# Fitting a nanobody to a DjlA N-terminal domain protein

How does a binder cover small hydrophobic side chains while satisfying the charged groups beside them? That is the problem posed by this site on a co-chaperone DjlA N-terminal domain-containing protein from Hyphomicrobiales, where helices and loops mix alanines and leucines with aspartates, asparagines and an arginine.

Target sequence: MSLSPQEALIYIMVVTSAADRKMDDSELKRIGSVVRQLPVFNDFSEDSLPLVAADCANMLDNDSDLQSVINDITADLPSHLNDTAYALAVEIAAADLQIRPEESRVLDLLRMKFGLDRLTSSAIEMAARARHRVV

Starting nanobody (VHH): QLQLQESGPGLVKPSETLSLTCTVSGGSVSTGIYAWGWIRQPPGKGLEWIGHILVNGNTKYNPSLENRVTISVDTSKNQFSLKLSSVTAADTAVYYCARIGLFTKEIDHRGQGTLVTVSS

Backbone model:
Amino acid sequence: MSLSPQEALIYIMVVTSAADRKMDDSELKRIGSVVRQLPVFNDFSEDSLPLVAADCANMLDNDSDLQSVINDITADLPSHLNDTAYALAVEIAAADLQIRPEESRVLDLLRMKFGLDRLTSSAIEMAARARHRVV
Amino acid sequence: QLQLQESGPGLVKPSETLSLTCTVSGGSVSTGIYAWGWIRQPPGKGLEWIGHILVNGNTKYNPSLENRVTISVDTSKNQFSLKLSSVTAADTAVYYCARIGLFTKEIDHRGQGTLVTVSS
């Protein structure tokens, strides 16, 4: 299976959203919002998002191991998008104001796979926390 | 809030087709990241997974039942359904529809269940 960079980024968000039993519709809606907002998706057709999500669901239905899933998704991701991919996963995980253990495991695996240093991963996490504050 | 509700006949004659519908409210079958499944519990026995469907139409069935089972989804009605052909008394059970997390492989929402009795 070969994913485009945009498909891989969407898959990472879907897997992060699906990491626990209590995934809700607000997390799914946030993926759509991210796709509309970010320049990495500028030439991605939003009409394709449901098809990409369905393909991800089909992959998850076939795989049983989170590490294998992460390895498959990231196999052809360009390395300059590693921090982007991590930032998107953190954005999804931070949406409910607390990162659950299953989401934390996804983030740990991404950091390890990408070799992200502590300064980079911490900066991404801090930015996400700042973005999701309430008044 | 997501709710799942089974409907269909409670009595089916042997050799006929058992047909059930699950109506989803408070959410959509079209999300694309859930499996929509059927499970059953025969009297005095444990739960048995029958099968599930993804919104794109892809299905997986319990191998012991797969030649008799059809699961389908109707996104316009926000429903999915079960057909089990050539039933016998062994198919008497409480039938549940369920939403299944594809990552967790666990049921996150389940209907109340409906008893289907196979009897002549």
């Amino acid at each position: 299976m070969s994913l485009s960079p945009q498909e891989a980024l969407i898959y990472i968000m879907v897997v992060t959203s699906a990491a626990d039993r209590k995934m809700d519709d607000s997390e799914l809606k946030r993926i759509g919002s991210v796709v509309r907002q970010l320049p990495v998706f500028n030439d991605f057709s939003e009409d394709s998002l449901p098809l990409v999500a369905a393909d991800c669901a089909n992959m998850l239905d076939n795989d049983s191991d989170l590490q294998s899933v992460i390895n498959d998704i990231t196999a052809d991701l360009p390395s300059h998008l590693n921090d982007t991919a991590y930032a998107l996963a953190v954005e999804i995980a931070a949406a409910d104001l607390q990162i659950r253990p299953e989401e934390s495991r996804v983030l740990d695996l991404l950091r390890m796979k990408f070799g992200l240093d502590r300064l980079t991963s911490s900066a991404i996490e801090m930015a996400a926390r700042a973005r999701h504050r309430v008044v | 809030q997501l709710q799942l509700q089974e409907s269909g006949p409670g009595l089916v004659k042997p050799s006929e087709t058992l047909s059930l519908t699950c109506t989803v409210s408070g959410g959509s079958v079209s999300t694309g990241i859930y499996a929509w499944g059927w499970i059953r519990q025969p009297p005095g026995k444990g739960l048995e997974w029958i099968g599930h469907i993804l919104v794109n139409g892809n299905t997986k069935y319990n191998p012991s039942l797969e030649n008799r089972v059809t699961i389908s989804v109707d996104t316009s009605k926000n429903q999915f359904s079960l057909k089990l052909s050539s039933v016998t008394a062994a198919d008497t059970a409480v039938y549940y529809c369920a939403r299944i997390g594809l990552f967790t492989k666990e049921i996150d929402h389940r209907g109340q269940g409906t008893l289907v009795t196979v009897s002549s």

Every structure and outcome here is computed, and nothing has been measured. Numbering is sequential along each chain, with no antibody scheme. Each trial modifies the reference, the best design so far.

## Trial 1

Q: What does p.Ile33Tyr do in the binder's CDR1?

A: Predicted affinity decreases. Ile33 rests against target Val14 and Met23, whereas the variant cannot be placed reliably. The aromatic ring may be too bulky here.

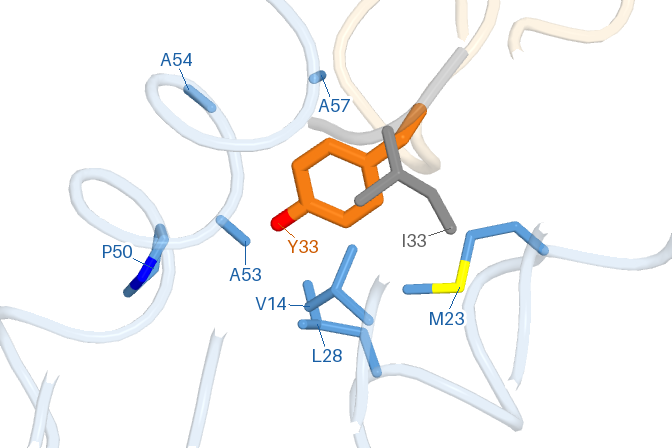
The p.Ile33Tyr swap near target Val14 and Met23, with the old side chain gray, the new one orange and target residues blue. Only one of the repeated predictions is pictured each time, with dashes for its possible hydrogen bonds; the description keeps to bonds found in a majority of the models.

## Trial 2

Q: How does p.Asn58Arg fare in CDR2?

A: It decreases predicted affinity. The binder's Asn58 hydrogen-bonds to the target's own Asn58. The variant has no dependable pose, but arginine may be too long for that pairing.

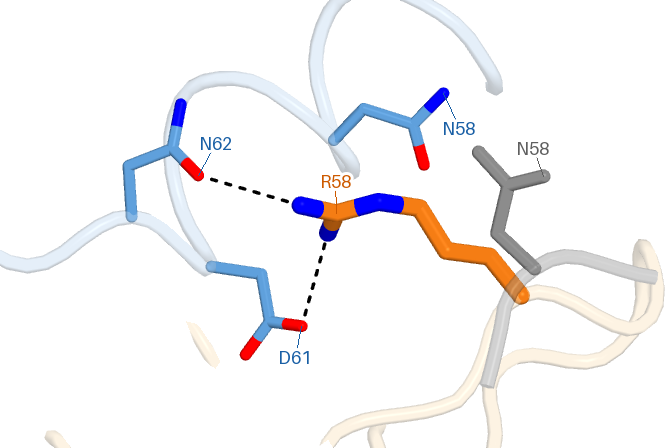
The p.Asn58Arg swap beside target Asn58, Asp61 and Asn62.

## Trial 3

Q: What follows from p.Lys105Leu in CDR3?

A: Predicted affinity decreases sharply. Lys105 donates hydrogen bonds to the backbone of target Leu60 and Asp61. A leucine side chain cannot, which may explain why the complex becomes uncertain.

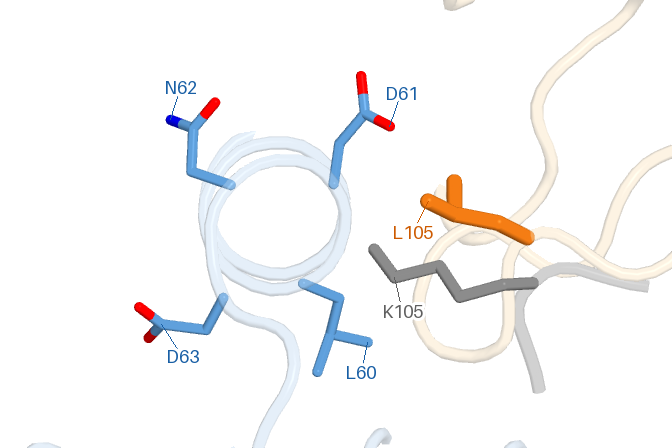
The p.Lys105Leu variant laid onto the reference pose, near target Leu60 and Asp61.

## Trial 4

Q: What happens with p.Ile33Phe/p.Lys60Thr, spanning CDR1 and CDR2?

A: The pair decreases predicted affinity. In the reference, Ile33 touches target Val14 and Met23, while Lys60 forms a salt bridge with target Asp61 and hydrogen-bonds to its backbone and to Asn62. No convincing pose emerges, and neither swap can be singled out.

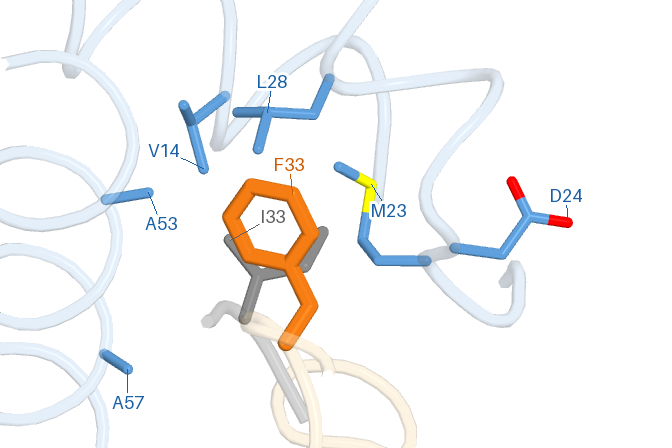
The p.Ile33Phe swap near target Val14 and Met23.

## Trial 5

Q: And p.Asn56Thr/p.Gly101Phe, in CDR2 and CDR3?

A: Predicted affinity increases, making this the reference. Thr56 keeps asparagine's contact with target Ala54 and adds a hydrogen bond to target Asn58. Phe101 covers target Ala18 and Arg21, where glycine has no stable contact. Either swap could be responsible, and the gain comes despite binder Glu106 losing its salt bridge to Arg21.

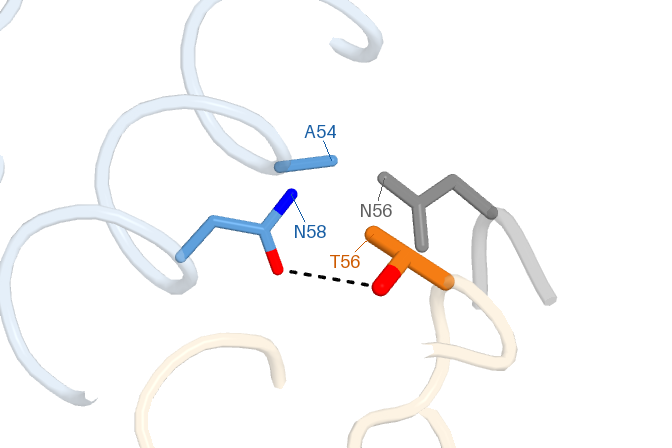
The p.Asn56Thr swap beside target Ala54 and Asn58.

## Trial 6

Q: Where does p.Leu54Thr/p.Leu102Lys, in the same loops, take us?

A: To a large decrease in predicted affinity. Leu54 lies against target Asn58 and Asp61, and Leu102 against target Ala57 and Asp61. Polar replacements probably cover this helix poorly, although the variant's placement is unresolved and the swaps cannot be separated.

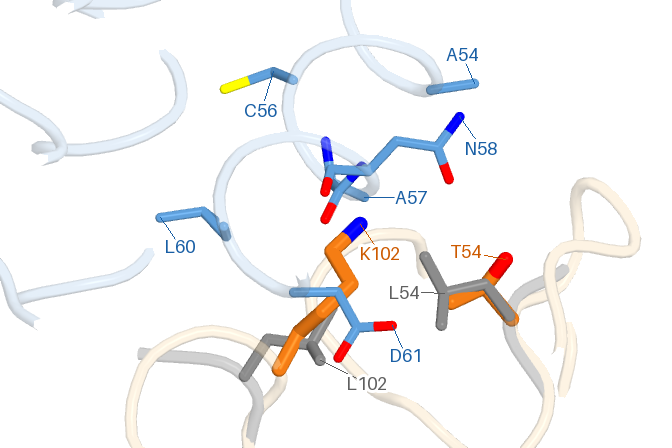
The p.Leu54Thr/p.Leu102Lys variant laid onto the reference pose, near target Ala57, Asn58 and Asp61.

## Trial 7

Q: What does p.Phe103Trp do in CDR3?

A: Predicted affinity decreases. Phe103 sits among target Val15, Ala18, Ala19, Leu60 and Leu66. Tryptophan reaches target Val69 but gives up Val15 and Ala18, suggesting that its larger ring fits this hydrophobic patch less well.

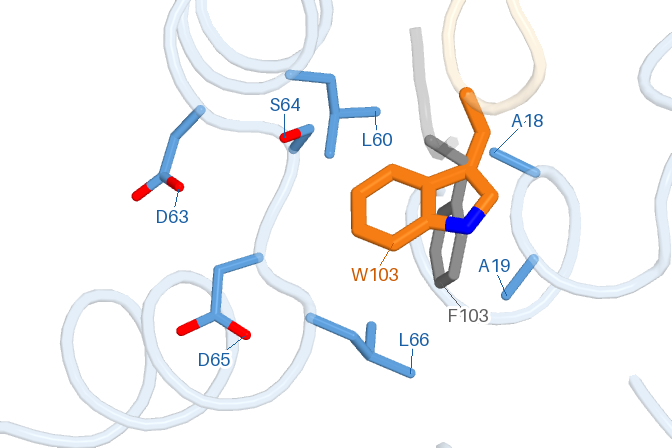
The p.Phe103Trp swap among target Ala18, Ala19, Leu60 and Leu66.

## Trial 8

Q: How about the CDR3 neighbours, p.Leu102Ile/p.Phe103Leu?

A: Together they decrease predicted affinity. Ile102 trades target Ala57 for Leu60 while keeping Asp61, and Leu103 retains only target Ala19 and Leu66. This trial alone cannot say which change costs.

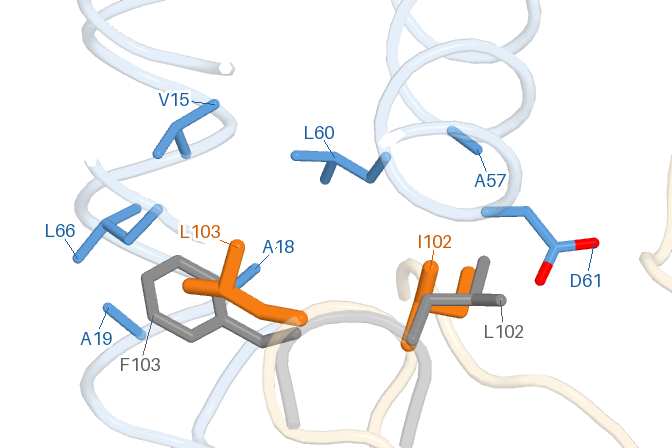
The p.Leu102Ile/p.Phe103Leu swaps near target Ala19, Leu60, Asp61 and Leu66.

## Trial 9

Q: What should we expect from p.Lys105Ile?

A: A steep decrease in predicted affinity. In this reference, Lys105 hydrogen-bonds to the backbone of target Asp61 and Asp63, where a helix gives way to a loop. Isoleucine, like leucine, yields no trustworthy pose, pointing to a need for the amino group.

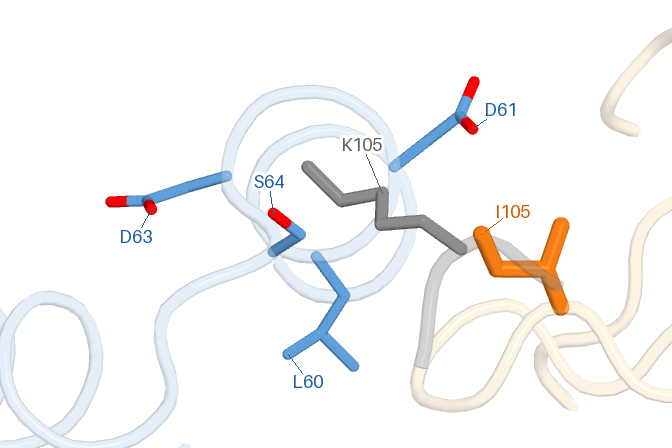
The p.Lys105Ile swap beside target Asp61 and Asp63.

## Trial 10

Q: How does p.Leu102Phe compare?

A: Predicted affinity decreases greatly. Leu102 fits against target Ala57 and Asp61, and with phenylalanine the binder has no clear placement. There may be too little room for a rigid ring against the helix.

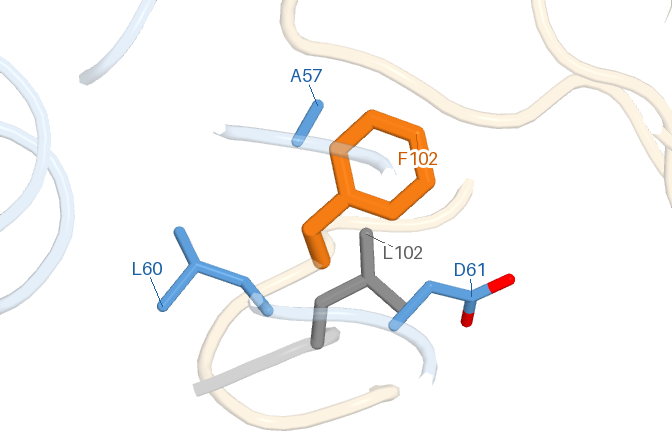
The p.Leu102Phe swap near target Ala57, Leu60 and Asp61.

## Trial 11

Q: What comes of p.Leu54Val in CDR2?

A: Predicted affinity is essentially unchanged, so the reference keeps leucine. Valine still touches target Asp61 but not target Asn58, suggesting that this position tolerates a shorter hydrophobic side chain.

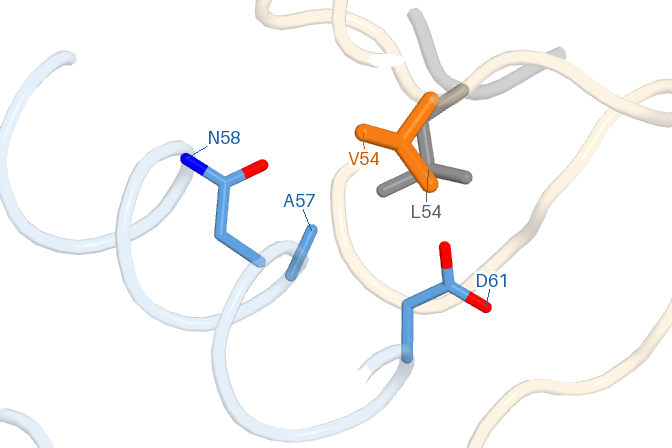
The p.Leu54Val swap beside target Asn58 and Asp61.

## Trial 12

Q: What about p.Lys60Tyr/p.Asp108Val, in CDR2 and CDR3?

A: The decrease in predicted affinity is large. Lys60 hydrogen-bonds to target Asn62 and the Asp61 backbone, while Asp108 only grazes target Arg21. The variant lacks a reliable pose, and removing either charge could contribute.

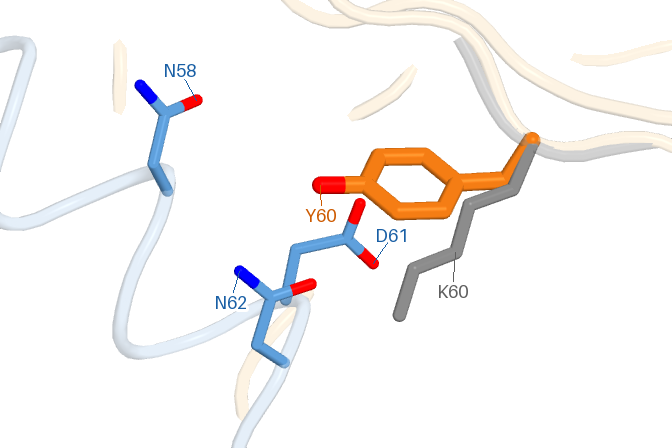
The p.Lys60Tyr swap, with the variant laid onto the reference pose, near target Asp61 and Asn62.

## Trial 13

Q: What is the effect of p.Phe101His in CDR3?

A: Predicted affinity decreases. Histidine stays against target Ala18 and hydrogen-bonds to its backbone, but leaves Arg21. Elsewhere, binder Thr56 and Lys105 lose hydrogen bonds to target Asn58 and Asp63, respectively. The polar ring may gain its bond at the expense of others.

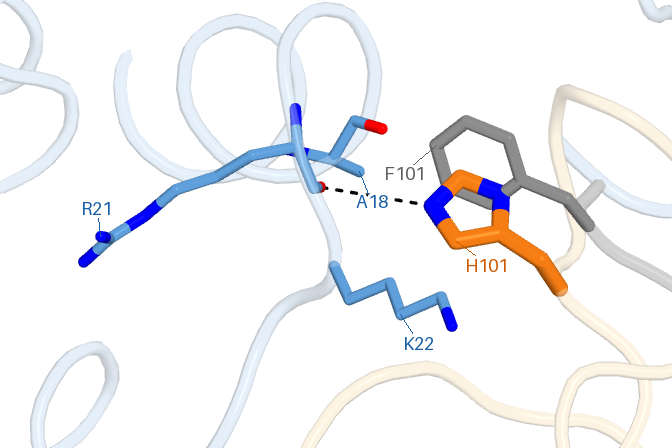
The p.Phe101His swap near target Ala18 and Arg21.

## Trial 14

Q: What does p.Phe103Leu do alone?

A: It increases predicted affinity and joins the reference. Leucine keeps target Ala18, Ala19 and Leu66 while releasing Val15 and Leu60, so an easier fit may matter more than reach. By comparison, Ile102 is the likely liability in trial 8.

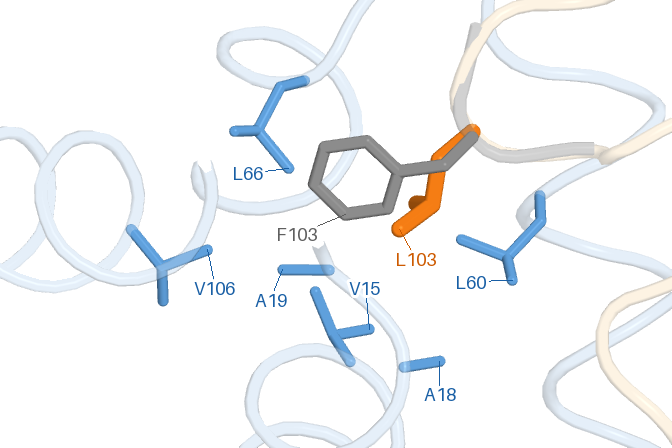
The p.Phe103Leu swap among target Ala18, Ala19 and Leu66.

## Trial 15

Q: How does p.Asp108Ser fare in CDR3?

A: Predicted affinity decreases. Neither side chain holds a lasting contact with the target, so local contacts do not explain this. Among several shifts elsewhere, binder Lys60 loses a salt bridge to target Asp61 and binder Lys105 gains one.

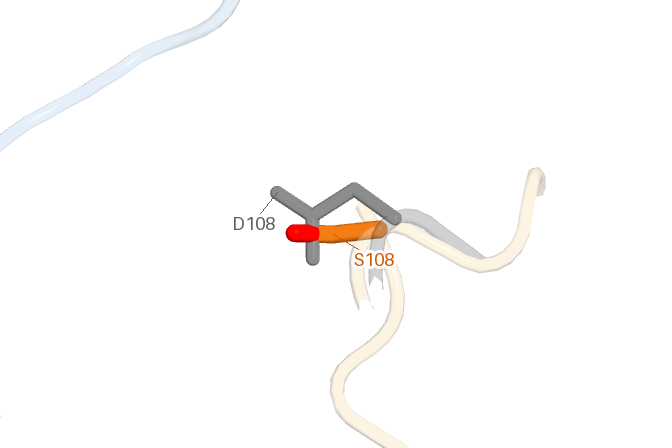
The p.Asp108Ser swap, with the reference binder laid onto the new pose and no target residue close enough to draw.

## Trial 16

Q: What happens with p.Gly32Leu in CDR1?

A: Predicted affinity increases, and the swap is carried forward. Glycine scarcely reaches target Ala57, whereas leucine lies across Ala53, Ala54 and Ala57. These small side chains plausibly offer an open hydrophobic surface for it to cover.

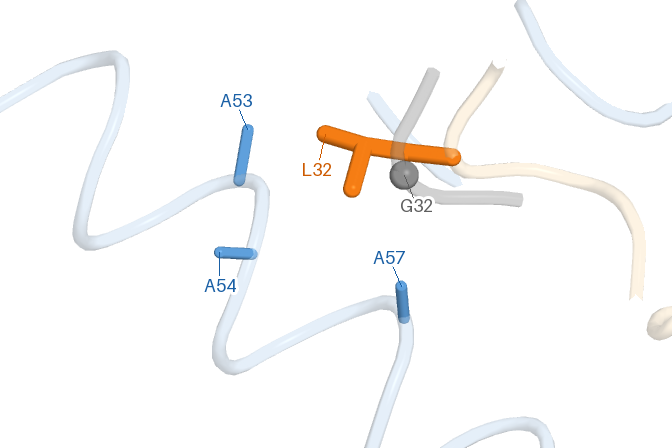
The p.Gly32Leu swap beside target Ala53, Ala54 and Ala57.

## Trial 17

Q: What follows from p.Phe101Gly, restoring the starting residue?

A: Predicted affinity holds about level, and the reference keeps Phe101. Glycine gives up the contacts with target Ala18 and Arg21, while binder Leu103 picks up Ala18, perhaps compensating. This hints that Thr56 matters in trial 5, although the surrounding design now differs.

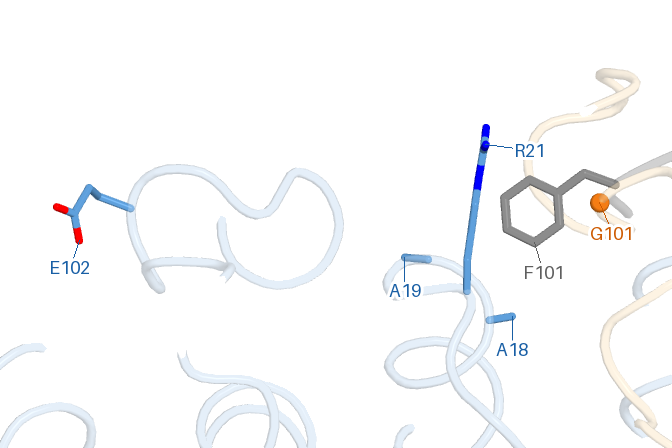
The p.Phe101Gly swap near target Ala18 and Arg21.

## What this target wants

The best design carries p.Gly32Leu/p.Asn56Thr/p.Gly101Phe/p.Phe103Leu. Its predicted affinity is far above that of the start, and its interface is modelled with moderate confidence.

Final sequence: QLQLQESGPGLVKPSETLSLTCTVSGGSVSTLIYAWGWIRQPPGKGLEWIGHILVTGNTKYNPSLENRVTISVDTSKNQFSLKLSSVTAADTAVYYCARIFLLTKEIDHRGQGTLVTVSS

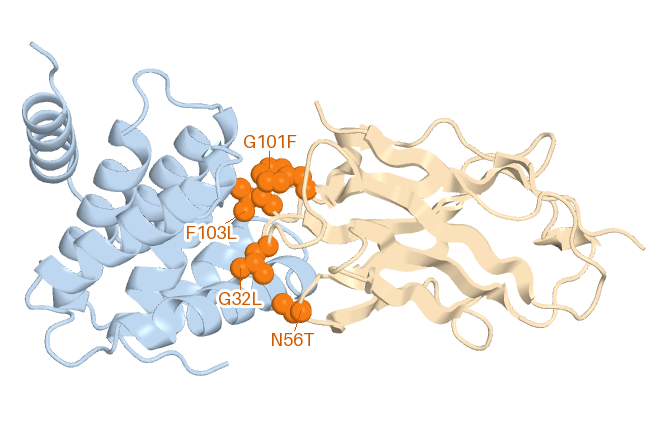
The whole final complex, with the target pale blue, the binder pale orange and side chains that differ from the start as orange spheres.

The predictions favor aliphatic side chains on the target's hydrophobic surfaces: binder Leu32 over Ala53, Ala54 and Ala57, binder Ile33 against Met23, binder Leu102 against Ala57 and Leu60, and binder Leu103 against Ala19 and Leu66. Binder position 54 accepts leucine or valine, and position 101 phenylalanine or glycine.

Around target Asn58 and Asp61, they favor hydrogen-bonding partners. Binder Lys105, bonded to the target backbone, has the clearest support. Binder Thr56, Asn58 and Lys60 join this network, as does the untested His52. Binder Asp108, which pairs with target Arg21 in the final model, also appears worth keeping.

In the binder, the predictions disfavor aromatic rings at 33 and 102, tryptophan at 103, histidine at 101, arginine at 58 and, especially, aliphatic replacements for Lys105.